The target is a heavy-metal-associated domain-containing protein from Bacteroidota.

Target sequence: MIKVFKTNIDSPDHADLVKNSLLMKFPGFRIDFDLEDSDRILRVEGGYFRAEEISGCLKEHGFTCVDLPIDLSFDI

Starting antibody Fv, with VH and VL each numbered sequentially: VH: EVQLQQFGAELVKPGASVKISCKASGYTFTLYIMDWVKQSHGKSLEWIGDIGTQSGEPVYNQKFKGKATLTVDKSSSTAYMELRSLTSEDTAIYYCARGIGGIGQHWGQGTSVTVSS VL: DIVMTQSPSSLSVSAGEKVTMSCKSSQSLLDIDTGYNYLAWYQQKPGQPPKLLISGASRRYSGVPDRFTGSGSGTDFTLTISSVQAEDLAVYYCQNYLDYPATFGAGTKLELK

Predicted starting complex, target first:
Amino acid sequence: MIKVFKTNIDSPDHADLVKNSLLMKFPGFRIDFDLEDSDRILRVEGGYFRAEEISGCLKEHGFTCVDLPIDLSFDI
Amino acid sequence: EVQLQQFGAELVKPGASVKISCKASGYTFTLYIMDWVKQSHGKSLEWIGDIGTQSGEPVYNQKFKGKATLTVDKSSSTAYMELRSLTSEDTAIYYCARGIGGIGQHWGQGTSVTVSS
Amino acid sequence: DIVMTQSPSSLSVSAGEKVTMSCKSSQSLLDIDTGYNYLAWYQQKPGQPPKLLISGASRRYSGVPDRFTGSGSGTDFTLTISSVQAEDLAVYYCQNYLDYPATFGAGTKLELK
């Protein structure tokens, strides 16, 4: 399962913090950021999960996280 | 401490509906999803579905679509499951669980639903 | 749906003995890219809800004693109790959480002689 999110994370240090937090909850997942994208993209890949589990984790760290269920052919 | 409170027993007639509750405490309710699991007497566990507690959006095991309806009340930190058109096959213990990625880390004590014939 | 098959259905052993039980999945639970197996083990004591023991096939959950060891990969998984104690009397369930819907094995009941 792959899900993509728009975030307000715009520093590598905050991205590392969030990635480590997500991997503590989902140790088998692949967590990737594109901070050069205007939407500060977070990509999550793994087994079964709900988008709300990811946004809940980011909210605990004070970041916004919006599920982008649109076609990955978009430039975001 | 994370706690999921369920009431112990419901006795219901065939064809009726029942709505069981799961009251959460010890954590921020809207940051975690809620899972629901069925256990028939002396048998294995079946995943019914889960619900986003912030969004109120459920996901169901196809087997339980049309049987179960999952809802939440954010203001009371309570998750609900309604079972409709009850038959003897619905007689079971029903658990709520707070899960991560489809596994249950914290479980309620379960509600025993008995459908009398 | 992924079918989870546990064996044996029951075990009877003396306290202090080593116990091994099997769980097999109808499809691989291994993510080849990460090496992670989406397999969990639960313990259910009489009159209690299930309790998570193991996730990721081999990762003990917080507070789980070292005598519980999960192993295996892909489609074949094992739970081992190195020295059974009286409080280990329970039914043990394996669970797939790779794909929708999550599915459970039928359980292995552990009894003391």

All structures and binding outcomes described here were predicted by computation, and none was measured.

The first mutant carried VH Val59→Ile in CDR-H2, an edit that left the predicted interaction with the target about the same. Valine lay against target Arg50, and isoleucine did likewise. Both are branched, nonpolar side chains suited to the hydrocarbon stem of an arginine, and the extra carbon apparently added little. The starting design remained the baseline.

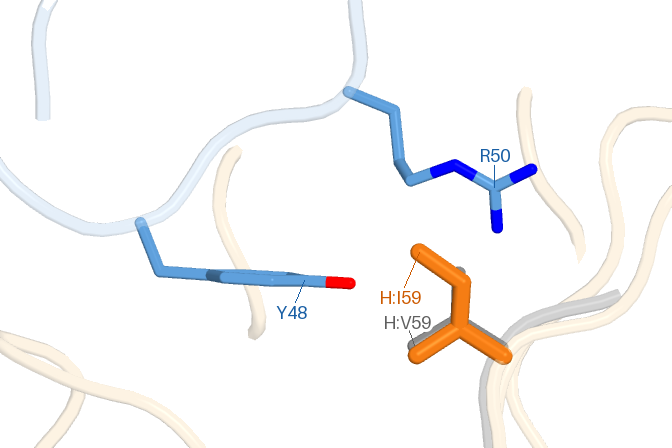
VH Val59→Ile near target Tyr48 and Arg50, with the old side chain in gray, the new one in orange and target residues in blue. Here and below, any dashes link polar atoms that lie close in one sampled model; the description keeps to bonds found in a majority of the models.

The mutant with VH Ile33→Phe in CDR-H1 and VH Pro58→Thr in CDR-H2, set against the baseline, was predicted to be a far weaker binder. Ile33 had rested against target Arg50 and Glu53, while Pro58 only grazed Arg50. The mutant could not be placed reliably on the target, so its contacts were unknown. An aromatic ring might have crowded the interface, or the loss of proline might have loosened CDR-H2. Neither edit was kept.

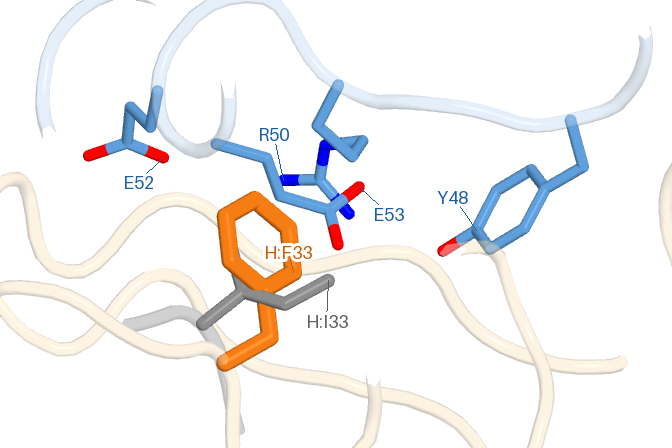
VH Ile33→Phe with target Tyr48, Arg50, Glu52 and Glu53.

The next mutant combined VH Leu31→Lys, VH Gln54→Glu, VH Ile100→Gln and VL Tyr38→Phe, and it was a keeper, predicted to bind better. In CDR-H1, leucine had lain against target Lys59 and Glu60, whereas lysine paired its positive charge with Glu60 in a salt bridge. In CDR-H2, Glu54 retained the backbone hydrogen bond to target Glu52. In CDR-H3, Gln100 touched target Lys25 and Phe26 as isoleucine had, and its amide added a hydrogen bond to the Lys25 backbone.

In CDR-L1, Phe38 lacked the hydroxyl that had bonded to the backbone of target Gly28 and Gly47, but its ring stayed against Phe29 and Gly47 and also met Gly46. Elsewhere, VH Tyr32 lost its hydrogen bond to target Glu60, VH Ile33 gained contact with target Glu52, and VH Asp50 settled against target Tyr48. The new polar pairings plausibly helped, though no single edit could be credited. All four entered the baseline.

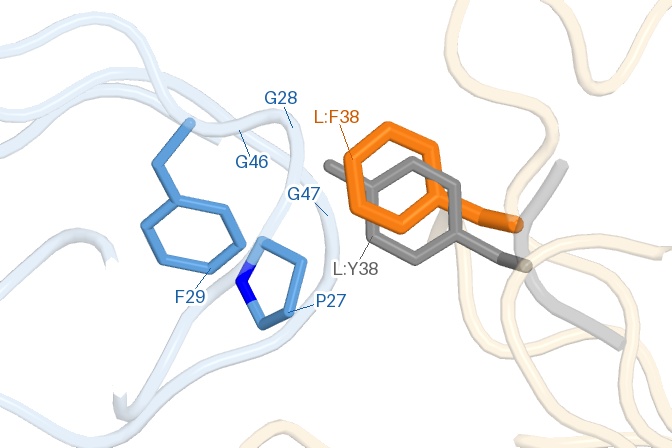
VL Tyr38→Phe with target Pro27, Gly28, Phe29, Gly46 and Gly47.

The mutant bearing VH Glu57→Asp and VH Gln100→Tyr was classed as reducing predicted affinity. Residue 57 kept its hydrogen bond to target Arg50, which ran through the binder's backbone. Tyr100 still lay against target Lys25 and Phe26 but did not reproduce glutamine's bond to the Lys25 backbone. The recently gained contacts of VH Ile33 and Asp50 also disappeared. The missing hydrogen bond may have contributed, although the two edits were not separated. The baseline stood.

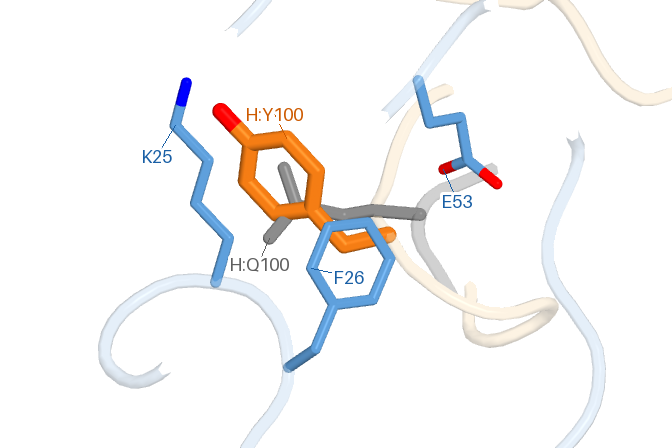
VH Gln100→Tyr with target Lys25, Phe26 and Glu53.

The notable point about VL Tyr100→Ala, in CDR-L3, was that it strengthened the predicted interaction. Both tyrosine and alanine touched target Tyr48, so the contacts alone did not explain the gain. The smaller side chain may have given the target's ring more room to settle. Because this edit was made alone, the improvement could be assigned to it, and Ala100 joined the baseline.

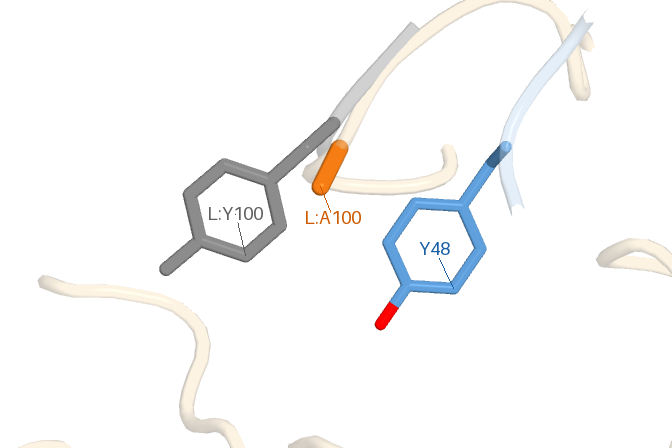
VL Tyr100→Ala beside target Tyr48.

Compared with this baseline, the mutant with VH Lys31→Asn, Ile33→Lys, Ile51→Trp and Gly101→Tyr was a far weaker binder in the prediction. Asn31 gave up the salt bridge to target Glu60 and touched Gly56 instead. Lys33 lay against target Arg50 and Glu53 but lost Glu52, while residue 51 remained at the fringe of Arg50. In CDR-H3, Tyr101 lost glycine's backbone hydrogen bond to target Glu53, instead bonding to the backbone of Met24 and contacting Lys25 and Pro27.

VH Glu54 and Gln100 also lost their hydrogen bonds. A restored bond from VH Tyr32 to target Glu60 and a new salt bridge from VH Glu54 to target Lys59 evidently did not compensate. The pattern suggested that the VH loops had shifted on the target, and the edits were discarded.

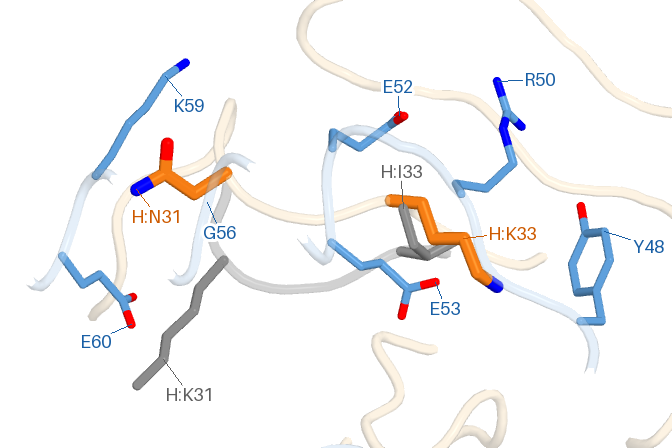
VH Ile33→Lys and Lys31→Asn with target Tyr48, Arg50, Glu52, Glu53, Gly56, Lys59 and Glu60.

The combination of VH Ile33→Thr, VH Gly52→Ser, VH Glu54→Tyr and VL Tyr36→Lys was dropped, with far worse predicted binding. In the baseline, Ile33 spanned target Arg50, Glu52 and Glu53, Gly52 skimmed Arg50 and Glu52, and the backbone of Glu54 bonded to Glu52. VL Tyr36 covered target Pro27 and Gly28. No dependable model of the mutant complex emerged. Threonine and lysine would offer less nonpolar surface than the residues they replaced, but the cause could not be located.

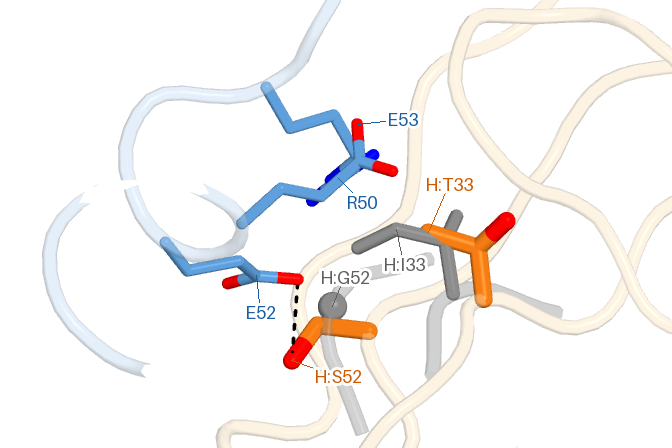
VH Ile33→Thr and Gly52→Ser with target Arg50, Glu52 and Glu53.

The mutant with VH Gly101→Pro and Gly102→Ala fell in the affinity-reducing class, by a large predicted margin. Proline has no backbone NH to donate, and the hydrogen bond from residue 101 to target Glu53 vanished, leaving only a faint contact with Pro27. Ala102 lost glycine's slight contact with target Tyr48, and neighboring VH Gln100 lost its bond to the Lys25 backbone. Since tyrosine at 101 had also failed to hold Glu53, CDR-H3 probably relied on glycine's small size or flexibility there. Both glycines were retained.

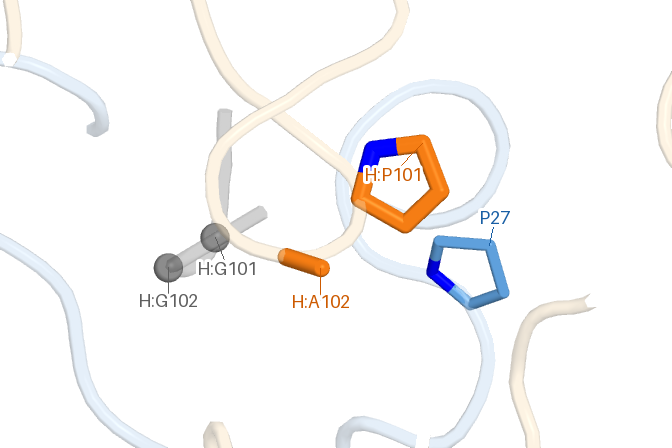
VH Gly101→Pro and Gly102→Ala with target Pro27, the old binder laid onto the new pose.

Together, VH Gly52→Asn, VH Gly101→Tyr, VL Asp31→Leu and VL Phe38→Trp greatly weakened the predicted interaction. Several new contacts looked attractive. Asn52 formed a hydrogen bond to target Glu52, Leu31 moved from the edge of target Gly28 to lie against Glu45, and Trp38 added target Gly28 to phenylalanine's contacts. However, Tyr101 touched target Phe26 and again lost the bond to Glu53. VH Thr53 lost its backbone bond to target Glu52, VH Asp50 packed less well with Arg50, and VL Asp33 came near the like charge of Glu45. The larger side chains seemed to gain contacts at the expense of the existing fit, and none was kept.

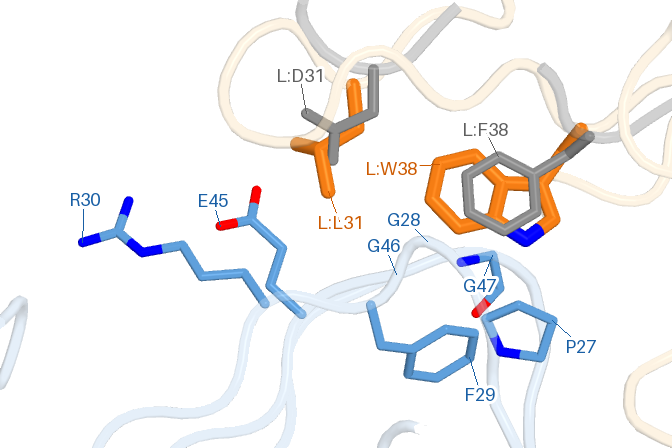
VL Phe38→Trp and Asp31→Leu with target Pro27, Gly28, Phe29, Arg30, Glu45, Gly46 and Gly47.

The mutant with VH Asp50→Tyr, VH Gly99→Tyr, VL Thr34→Ile and VL Leu98→Ile was expected to be a far weaker binder than the baseline. Asp50 had made a salt bridge with target Arg50 and a hydrogen bond to Tyr48, and Gly99 had sat at the margin of target Glu53. Thr34 had bonded to the backbone of target Gly28, and Leu98 had paired backbone to backbone with Tyr48. The mutant's placement was too uncertain to interpret. Removing the charge at 50 and the hydroxyl at 34 were plausible costs, as was added bulk. The baseline was unchanged.

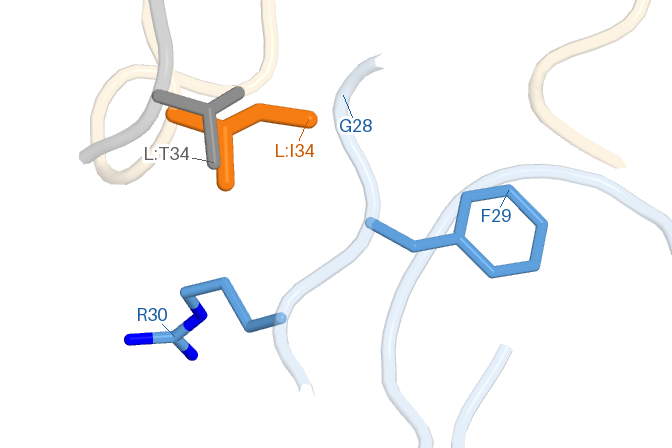
VL Thr34→Ile with target Gly28, Phe29 and Arg30, the mutant laid onto the earlier design's pose.

The set of VH Ser55→Tyr, VH Val59→Leu, VH Gln100→Asn and VL Thr34→Glu was dropped, as it bound far worse in the model. Tyr55 lost serine's hydrogen bond to target Glu52 and scarcely met that residue. The shorter Asn100 still touched target Lys25 but lost both the bond to its backbone and the contact with Phe26. Glu34 stayed against target Gly28 and Arg30, yet lost threonine's hydrogen bond and gained no salt bridge. Leu59 added target Tyr48 to its contact with Arg50. The losses suggested that these polar sites required side chains of the proper reach.

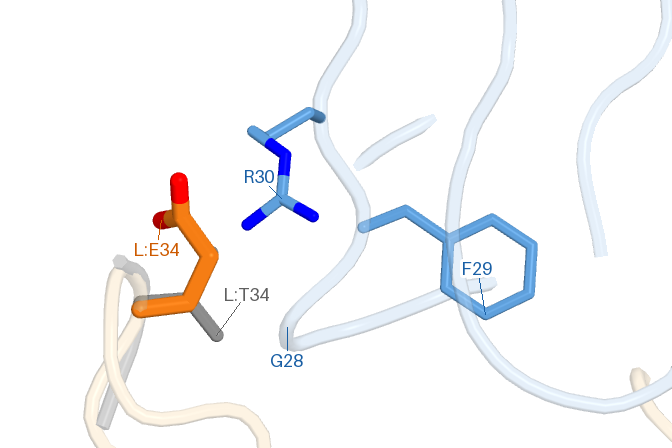
VL Thr34→Glu with target Gly28, Phe29 and Arg30.

The mutant carrying VH Gly52→Leu and VL Phe38→Leu was classed as strongly reducing predicted affinity. Leu52 pressed against target Arg50 and Glu52, while VH Thr53 and Glu54 lost their backbone bonds to Glu52. As with asparagine earlier, a side chain at 52 appeared to hold CDR-H2 away from the target. Leu38 kept target Gly47 but lost Phe29 and Gly46, probably covering this loop surface less well than a flat ring. VL Asp31 and Asp33 also came close to the negative charge of target Glu45. Neither edit was carried forward.

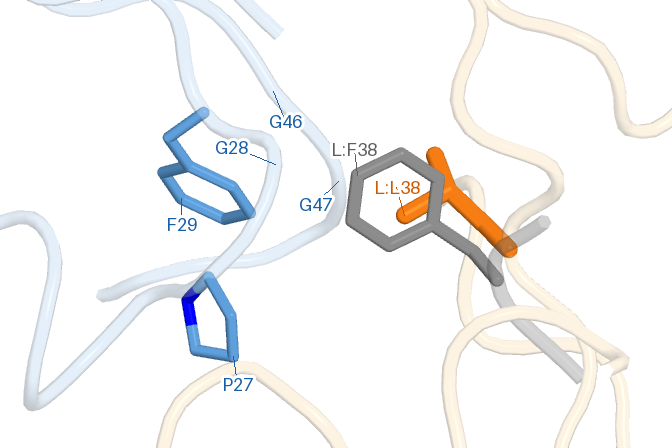
VL Phe38→Leu with target Pro27, Gly28, Phe29, Gly46 and Gly47.

The point to note about VH Ile33→Phe on its own was that it greatly weakened the predicted interaction. Phenylalanine touched the same target residues as isoleucine: Arg50, Glu52 and Glu53. Around it, however, VH Asp50 lost packing with target Arg50, VH Thr53 lost its bond to Glu52, and VH Gln100 lost contact with Phe26. The ring apparently disturbed its neighbors, which could also account for the earlier Phe33 mutant. Lysine and threonine had appeared only in much poorer mutants too, consistent with a site fitted to isoleucine's shape and nonpolar character. Ile33 stayed.

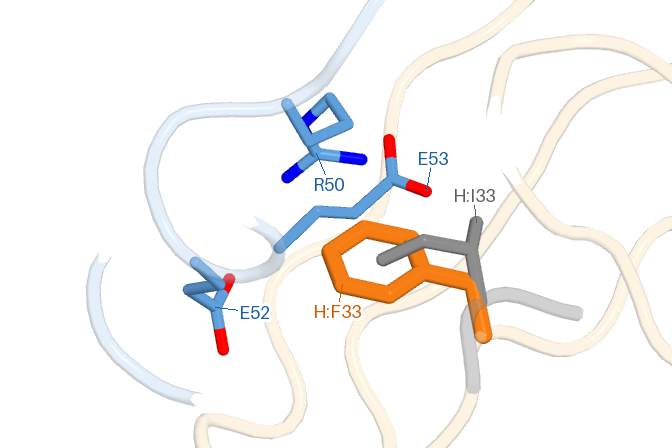
VH Ile33→Phe with target Arg50, Glu52 and Glu53.

Set against the baseline, the mutant with VH Asp50→Ser, Ile51→Leu, Ser55→Met and Glu57→Tyr, all in CDR-H2, was predicted to bind far more weakly. Ser50 hydrogen-bonded to target Arg50, but the salt bridge and the bond to Tyr48 were gone. Met55 lost the hydrogen bond to target Glu52, and neither it nor the formerly marginal residue 51 held a lasting contact. Tyr57 preserved the backbone bond to Arg50. The lost charge pair and serine hydroxyl were the likeliest costs, and the baseline was retained.

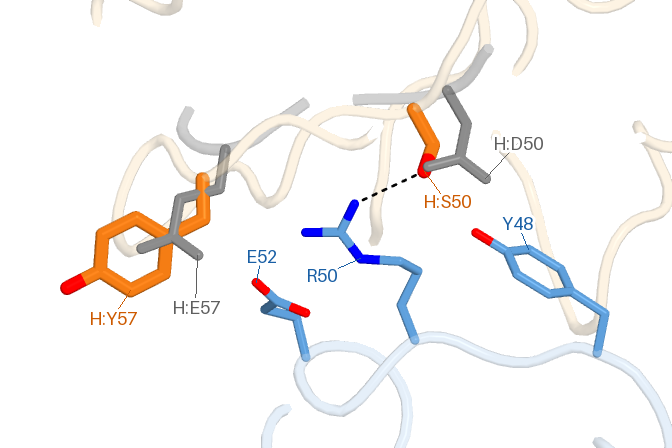
VH Asp50→Ser and Glu57→Tyr with target Tyr48, Arg50 and Glu52.

The mutant with VL Asp33→Glu in CDR-L1 and VL Ala102→Leu in CDR-L3 was a keeper, with better predicted binding. Glu33 remained against target Arg30 but lost aspartate's salt bridge, although VL Asp31 formed one with Arg30 in this model. Ala102 had made no lasting contact, whereas leucine reached target Tyr48. Added nonpolar contact with that ring was a reasonable explanation, though the edits were not tested separately. Both entered the baseline.

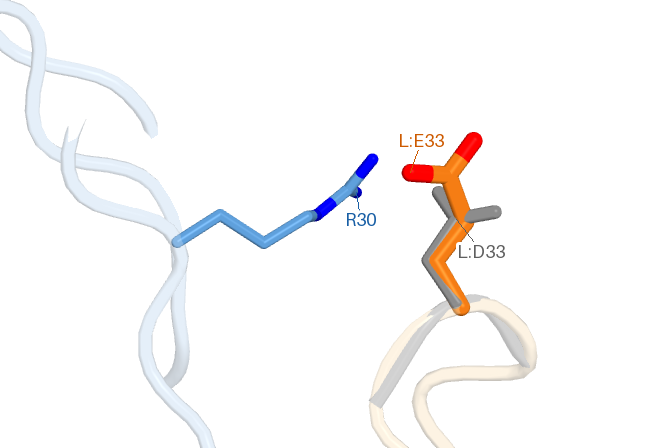
VL Asp33→Glu beside target Arg30.

This mutant was the best design overall, with a confidently modelled interface and far better predicted binding than the start. It carried VH Leu31→Lys, Gln54→Glu and Ile100→Gln, together with VL Asp33→Glu, Tyr38→Phe, Tyr100→Ala and Ala102→Leu.

Final sequence: VH: EVQLQQFGAELVKPGASVKISCKASGYTFTKYIMDWVKQSHGKSLEWIGDIGTESGEPVYNQKFKGKATLTVDKSSSTAYMELRSLTSEDTAIYYCARGQGGIGQHWGQGTSVTVSS VL: DIVMTQSPSSLSVSAGEKVTMSCKSSQSLLDIETGYNFLAWYQQKPGQPPKLLISGASRRYSGVPDRFTGSGSGTDFTLTISSVQAEDLAVYYCQNYLDAPLTFGAGTKLELK

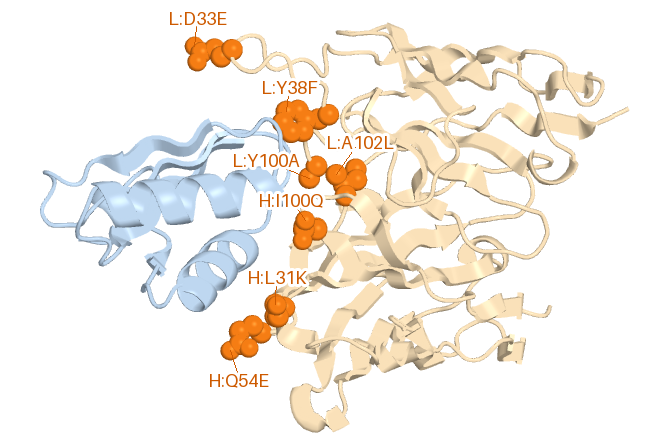
The final complex, with the target in pale blue, the binder in pale orange and side chains that differ from the start as orange spheres.

The predictions favored a binder that fitted closely around target Tyr48, Arg50, Glu52 and Glu53. On VH, this meant isoleucine at 33, an acidic residue at 50 to pair with Arg50, a small hydroxyl at 55 for Glu52, and valine or isoleucine at 59. Glycines at VH 52 and 101 appeared to let the backbone approach the two glutamates. Target Tyr48 was best served by backbone bonds from CDR-L3, a small residue at VL 100 and a longer nonpolar one at VL 102.

Around this center, the favored designs placed a positive charge at VH 31 for target Glu60 and glutamine at VH 100 for the Lys25 backbone. On VL they used aromatic rings at 36 and 38 against the target's loops, threonine at 34 for the Gly28 backbone, and an acidic CDR-L1 residue near Arg30. The clearest edit to avoid was phenylalanine at VH 33. On the evidence of combined edits, the predictions also disfavored replacing the glycines at VH 52 and 101, removing the charge at VH 50, or giving up the hydroxyls at VH 55 and VL 34, even when the replacement made new contacts of its own.